Engineer: The target is a head decoration protein, and the site is a set of its strands and adjoining loops. The design is a 64-residue minibinder.

Target: MTYVEELQGVHYDELIGGTAVTPIIKNVTLSGVTKDTDLARGTLLALAPTTGKYSVLVKPTGTANDTMIAKAVLAKAVHQDGSGDLVVPVYIAGMFNREKLIVPAEDTVEVHEEELRDVGIYLTSVKA

Starting binder: SKEEERREKLLERLLELAKSKDFKEAFGGRFDYDIEQVKAMSISSLEHQIEFIEEYIEDYKARQ

Predicted starting complex, target first:
Amino acid sequence: MTYVEELQGVHYDELIGGTAVTPIIKNVTLSGVTKDTDLARGTLLALAPTTGKYSVLVKPTGTANDTMIAKAVLAKAVHQDGSGDLVVPVYIAGMFNREKLIVPAEDTVEVHEEELRDVGIYLTSVKA
Amino acid sequence: SKEEERREKLLERLLELAKSKDFKEAFGGRFDYDIEQVKAMSISSLEHQIEFIEEYIEDYKARQ
């Protein structure tokens, strides 16, 4: 119960993994979220370039499409009360602990690491 | 209606937050904020946005 615990407790951000790349936040339109769905902070999101709308990342399959490519990280947990689009804050750049990012079932964050790096999102580890 | 009145109050609150000194200091220009997008927000989106901004400002002040 020493200064080491205090340093780790005060300076650790479980999602934010470092400050060498400062997070950049943007309001975006998030589509396809059904009523009574809860999305957690740290959920990976894809971008549809034709509409400019984001959606919850879908696990890559044999036929790749835009919903399978991670482009942003949800910055604030949200609850969908209705059925329409949401406007939510997302991180479009920064350093994030891989252990705290949320991917689809049977997916892994490693599958998306290179595409995230391409947009300025870098993965770190809580085990620093 | 009451629903429209509530939305207008939330919108007013959000716009006030976005212009505030606290917002500028906490985000330091790292929140790409689109005022036209804000005007189109639903009640749910306004509530989530206000909560996010208020929490971010509180966390920033706690670290000062």
């Amino acid at each position: 119960m020493t200064y080491v615990e205090e340093l780790q407790g005060v300076h650790y951000d479980e999602l934010i993994g470092g400050t060498a790349v400062t997070p950049i936040i943007k309001n975006v339109t998030l589509s396809g979220v059904t009523k009574d769905t809860d999305l957690a902070r740290g959920t990976l999101l894809a971008l549809a370039p034709t509409t400019g709308k984001y959606s919850v990342l879908v696990k890559p399959t044999g036929t790749a499409n835009d919903t399978m490519i991670a482009k942003a990280v949800l910055a604030k947990a949200v609850h969908q009360d209705g059925s329409g689009d949401l406007v939510v804050p997302v991180y479009i750049a920064g350093m994030f602990n891989r252990e705290k990012l949320i991917v689809p079932a049977e997916d892994t964050v490693e599958v998306h690491e290179e595409e995230l790096r391409d947009v300025g999102i870098y993965l770190t580890s809580v085990k620093a | 209606s009451k629903e429209e009145e509530r939305r207008e109050k939330l919108l007013e609150r959000l716009l006030e937050l976005a212009k505030s000194k606290d917002f500028k200091e906490a985000f330091g220009g790292r929140f790409d904020y689109d005022i036209e997008q804000v005007k189109a927000m639903s009640i749910s989106s306004l509530e989530h946005q206000i909560e996010f901004i208020e929490e971010y400002i509180e966390d920033y002040k706690a670290r000062q």

Analyst: All structures and binding outcomes here are computed, not measured. Each variant is compared with the parent, the best design so far. Mutations are in the binder, and the residues they contact are the target's.

Engineer: What do Asp32Ile, Lys39Arg, Ser44Gln and His48Ile do?

Analyst: Loop residue Asp32 bonds to Ile25's backbone and touches Lys26, while Lys39 has no steady partner. In helix 4, Ser44 grazes His79 and Asp81, and His48 meets Val78 and His79. Predicted binding is improved, making this the parent. Ile32 adds Ile24 packing and a backbone bond to Asn27, Gln44 bonds to the His79 and Asp81 backbones, and Ile48 meets Lys76 and Val78. Any of these could contribute.

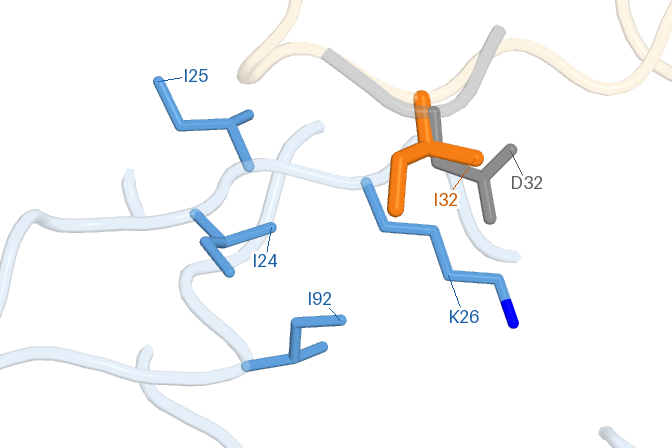
Asp32Ile, old side chain gray and new orange, with target Ile24, Ile25 and Lys26 in blue. Throughout, dashed lines are the polar contacts of just the one model drawn; only those that persist from model to model count as bonds in the text.

Engineer: And Ile32Gln, Gln44Ser, Ile48Glu and Glu55Asp?

Analyst: These alter those three positions and Glu55, which forms a salt bridge with Lys76. Predicted binding is greatly reduced, with no reliable pose. Losing nonpolar packing may be responsible.

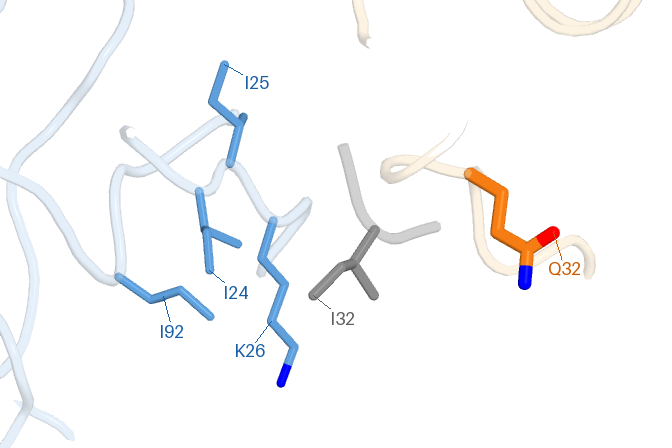
Ile32Gln, overlaid on the parent's pose, near target Ile24 and Lys26.

Engineer: What about Arg30Val with Ser45Val?

Analyst: Loop residue Arg30 touches Thr22 and bonds to Ile25's backbone; Ser45, in helix 4, bonds to Val87's backbone. This is a much poorer predicted binder, without a dependable placement. Valine lacks serine's hydroxyl, though either mutation could be responsible.

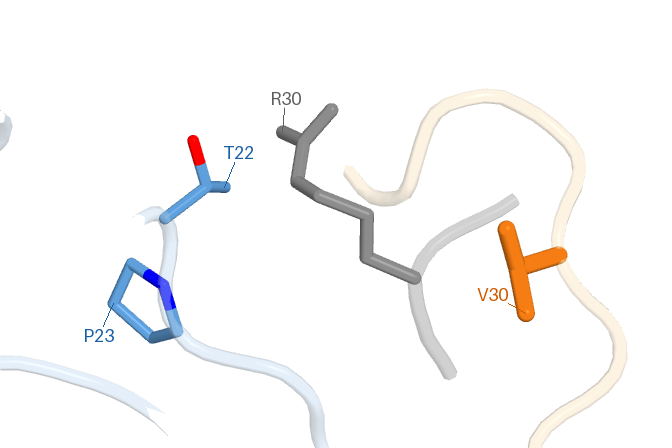
Arg30Val, overlaid on the parent's pose, near target Thr22 and Pro23.

Engineer: Phe52Leu alone?

Analyst: Phe52, in helix 4, nestles among Ile25, Ala75, Lys76 and Pro89. Leucine is predicted to destabilize the complex severely, leaving the pose uncertain. It probably cannot cover this patch as the ring does.

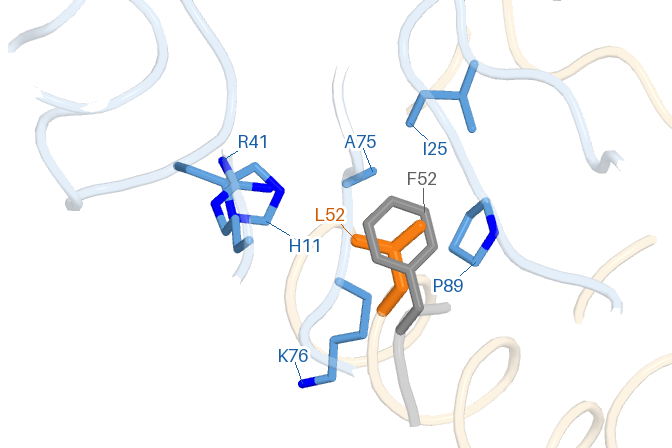
Phe52Leu among target Ile25, Ala75, Lys76 and Pro89.

Engineer: Phe31Leu, Ile32Glu, Gln49Val and Asp59Glu?

Analyst: In the loop, Phe31 lies along Ile25, Lys26 and Asn27, and Ile32 against Ile24 and Lys26. In helix 4, Gln49 bonds to Asn27 and Val87, and Asp59 touches His11. Predicted binding is reduced. Leu31 retains only Ile25, Glu32 keeps only backbone bonds, Val49 trades hydrogen bonds for packing, and Glu59 loses contact. Thinner loop packing is a plausible cause.

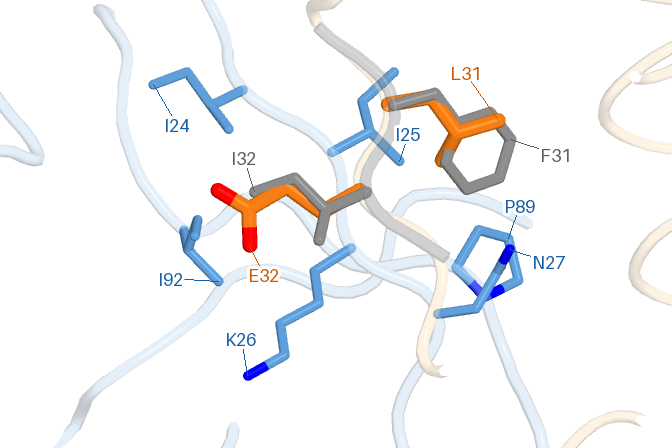
Ile32Glu and Phe31Leu along target Ile24 to Asn27.

Engineer: Phe52Ile with Gln64Ala?

Analyst: Phe52 covers the patch around Ile25 and Pro89; terminal Gln64 has no steady partner. The variant is a far poorer predicted binder and cannot be placed reliably. Losing the ring is the likelier cause.

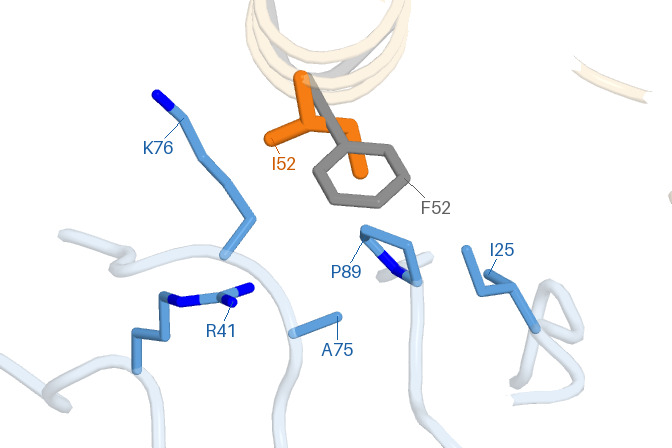
Phe52Ile, overlaid on the parent's pose, near target Ile25 and Pro89.

Engineer: How about Ile32His, Gln44Lys, Phe52Leu and Arg63Met?

Analyst: Ile32 holds the Ile25 strand, Gln44 bonds to His79 and Asp81, Phe52 covers its patch, and Arg63 is free. Predicted binding is reduced. The pose shifts: His32 and Lys44 disengage, Leu52 loses Lys76, and Met63 reaches Ile16, Gly18 and Thr19, perhaps partly compensating.

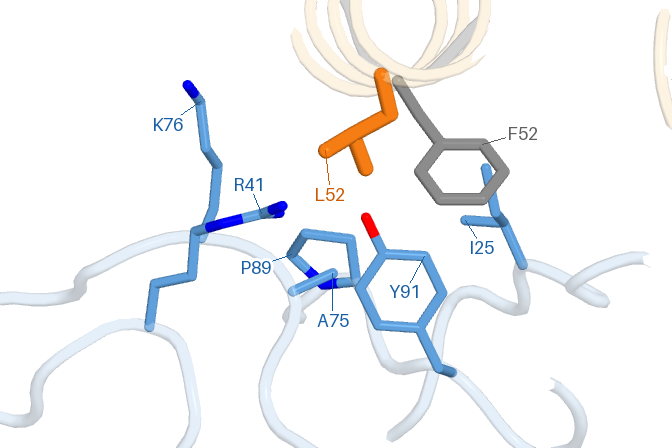
Phe52Leu near target Ile25, Ala75 and Pro89, with the parent overlaid on the new pose.

Engineer: Lys9Glu with Phe31Tyr?

Analyst: Lys9, in helix 1, has no steady contact, while Phe31 lies along Ile25 to Asn27. The pair is predicted to stabilize the complex greatly and is carried forward. Tyr31 keeps ring packing on Ile25 and Asn27 and adds a hydrogen bond to Asn27. That likely helps, although Glu9, still without a partner, may contribute.

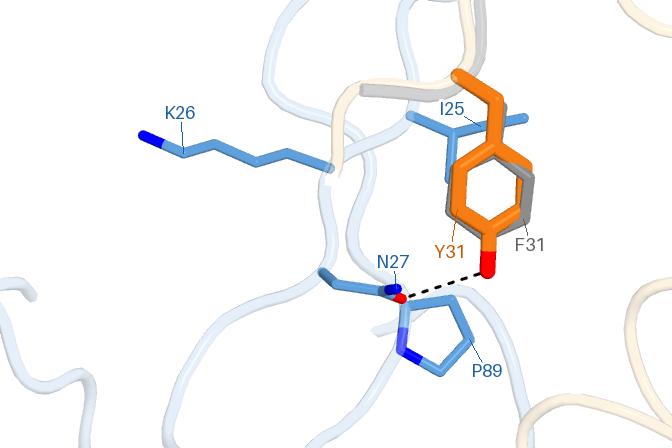
Phe31Tyr beside target Ile25, Lys26 and Asn27.

Engineer: What does Phe52Leu do in this parent?

Analyst: The ring still meets Ile25, Ala75, Lys76 and Pro89, and replacing it sharply reduces predicted binding. Leucine reaches only Ile25 and Pro89, suggesting that the patch needs a broader side chain.

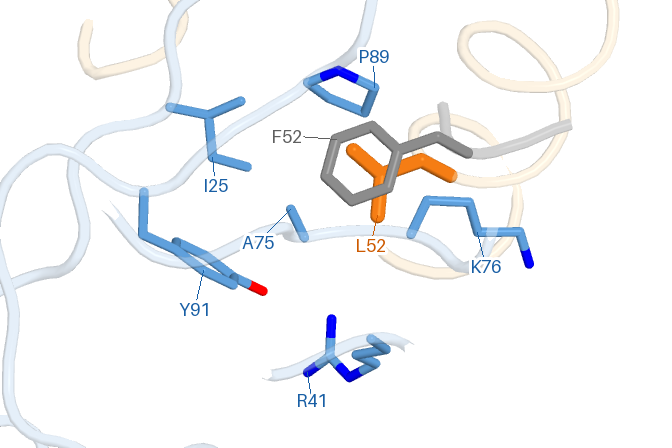
Phe52Leu with target Ile25, Ala75, Lys76 and Pro89.

Engineer: Tyr31Lys, Gln44His, Glu51Asp and Glu54His?

Analyst: Tyr31 bonds to Asn27 and Gln44 to His79; Glu51 pairs with Lys76, and Glu54 is free. This is a much poorer predicted binder. His44 keeps the His79 bond, but Lys31 disengages and the shorter Asp51 only grazes Lys76. Those losses probably matter most.

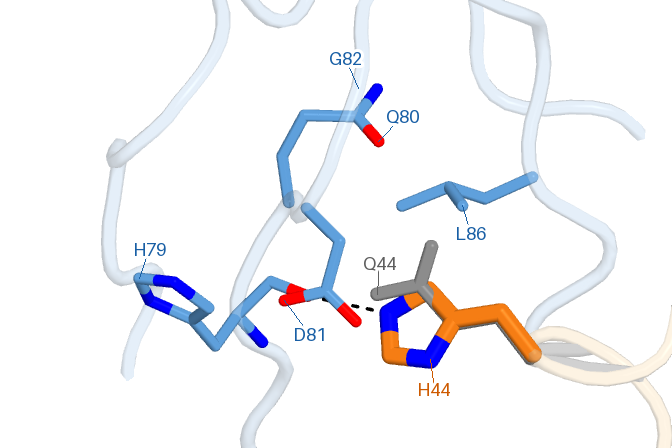
Gln44His near target His79, Asp81 and Leu86.

Engineer: Glu51Lys by itself?

Analyst: Glu51, in helix 4, forms a salt bridge with Lys76. The reversal is predicted to destabilize the complex strongly. Lys51 still touches Lys76, but attraction presumably gives way to repulsion.

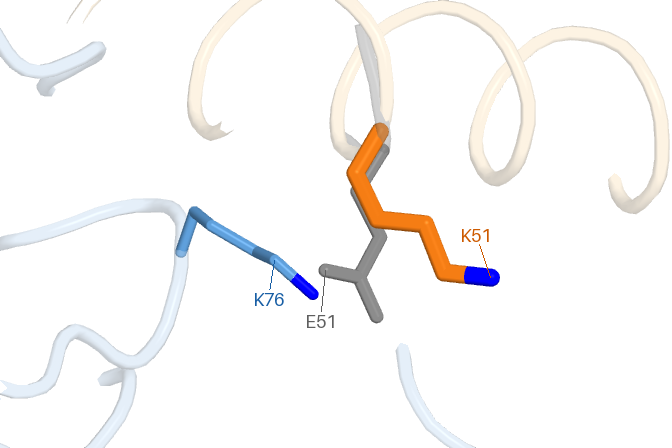
Glu51Lys beside target Lys76.

Engineer: Glu9Lys with Ile48Phe?

Analyst: Glu9 has no steady partner, and Ile48 rests against Lys76 and Val78. Predicted binding is greatly reduced. Phe48 meets Val78, His79 and Leu86, while binder Gln44 loses its His79 bond. The ring may crowd this region, though the effect of position 9 is not separated.

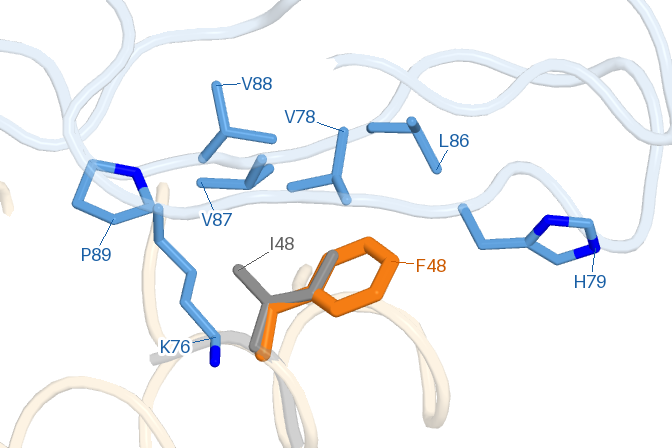
Ile48Phe among target Lys76, Val78, His79 and Leu86.

Engineer: And Ile32Leu, Ser45Thr, Glu54Arg and Tyr56Arg?

Analyst: Ile32 lies along Ile24 to Asn27, Ser45 bonds to Val87, Glu54 is free, and Tyr56 touches Ile25. Predicted binding is essentially unchanged, so the parent stays. Leu32 and Thr45 each lose a hydrogen bond, while Arg56 gains a salt bridge to Asp13 but sits near the positive Arg41. Gains and losses may cancel.

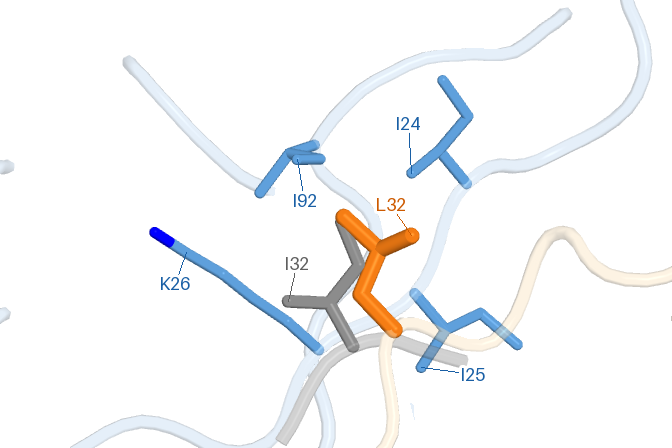
Ile32Leu beside target Ile24, Ile25 and Lys26.

Engineer: Ser45Phe?

Analyst: Ser45 sits against Val87 and bonds to its backbone. Phenylalanine makes a far poorer predicted binder, with no trustworthy pose. It cannot make that side-chain bond and is probably too bulky here.

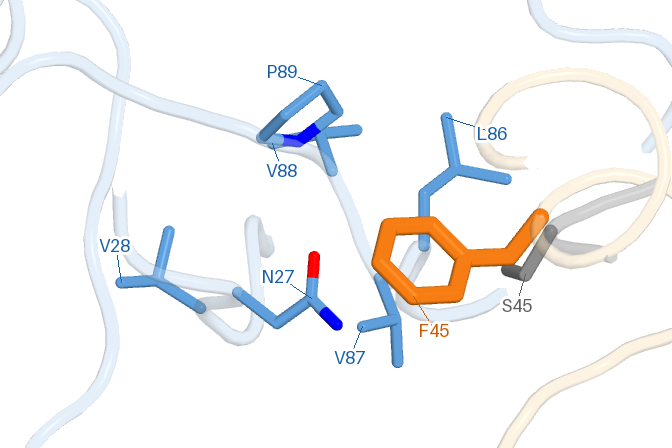
Ser45Phe, overlaid on the parent's pose, near target Leu86, Val87 and Val88.

Engineer: Tyr31Phe, Ile32Glu, Gln44Ser and Gln49Trp?

Analyst: Tyr31, Ile32 and Gln49 all bond to Asn27, and Gln44 to His79. Together the mutations are predicted to destabilize the complex severely. No reliable pose emerges, so lost loop contacts and tryptophan's bulk are only possible explanations.

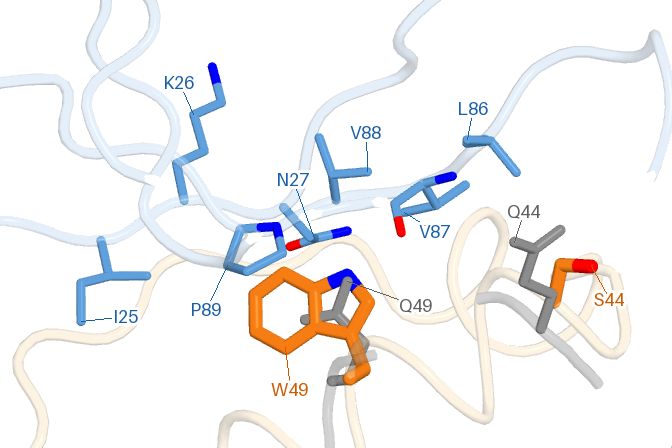
Gln49Trp and Gln44Ser, overlaid on the parent's pose, near target Asn27, Leu86 and Val87.

Engineer: What about Gln49Val alone?

Analyst: Gln49 bonds to Asn27 and Val87's backbone. Predicted binding is improved, and this becomes the parent. Val49 only brushes Asn27, Val87 and Pro89, while binder Ile48 gains Val88 and binder Asp59 gains Val10. Valine's own contacts do not explain the gain; it may let the helix settle better. Its earlier companions apparently masked the benefit, though that parent also differs.

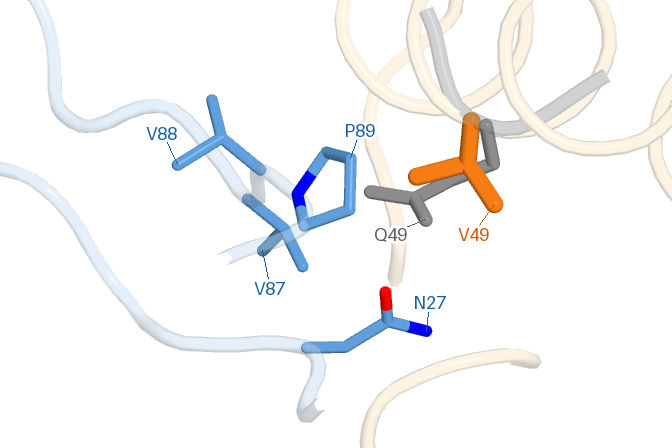
Gln49Val near target Asn27, Val87 and Pro89.

Engineer: Arg30Trp with Gln37Val?

Analyst: Arg30 touches Thr22 and bonds to Ile25's backbone; Gln37, in helix 3, bonds to Thr29 and touches Val87. This is a poorer predicted binder. Trp30 adds Ile24 packing, but Val37 loses the Thr29 bond and binder Ile32 its Asn27 bond, which may outweigh that gain.

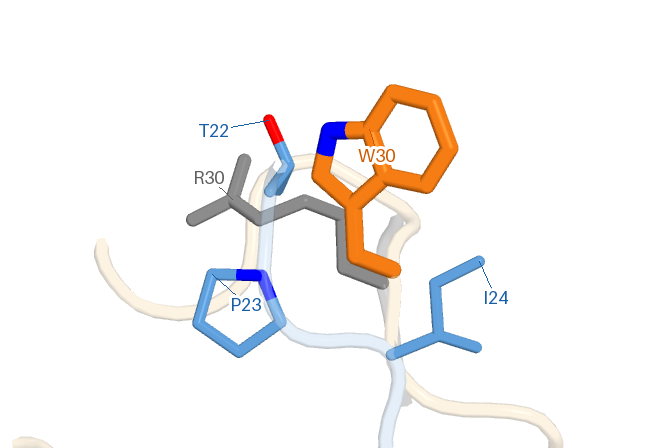
Arg30Trp beside target Thr22, Pro23 and Ile24.

Engineer: Which design is best overall?

Analyst: The one carrying Lys9Glu, Phe31Tyr, Asp32Ile, Lys39Arg, Ser44Gln, His48Ile and Gln49Val. It is a far better predicted binder than the start, with a confidently modelled interface.

Its sequence: SKEEERREELLERLLELAKSKDFKEAFGGRYIYDIEQVRAMSIQSLEIVIEFIEEYIEDYKARQ

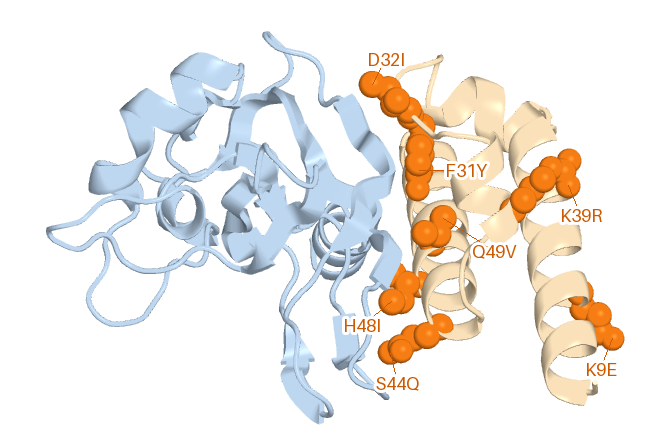
The final complex, target pale blue and binder pale orange, with side chains that differ from the start as orange spheres.

Engineer: What does this target want from a binder?

Analyst: The predictions favor a loop whose backbone pairs with target Ile25 and Asn27, with a hydrogen-bonding aromatic at binder position 31 and a branched nonpolar residue at 32. Along helix 4, they favor phenylalanine at 52 over the Ile25 and Pro89 patch, glutamate at 51 and probably 55 facing Lys76, and a small residue at 45 against Val87. Compact nonpolar residues suit 48 and 49, and glutamine at 44 reaches His79's backbone.

Single mutations argue against leucine at 52, positive charge at 51 and a large ring at 45. The preferences at 31, 32, 44, 48 and 55 are less certain, since they rest on combined mutations.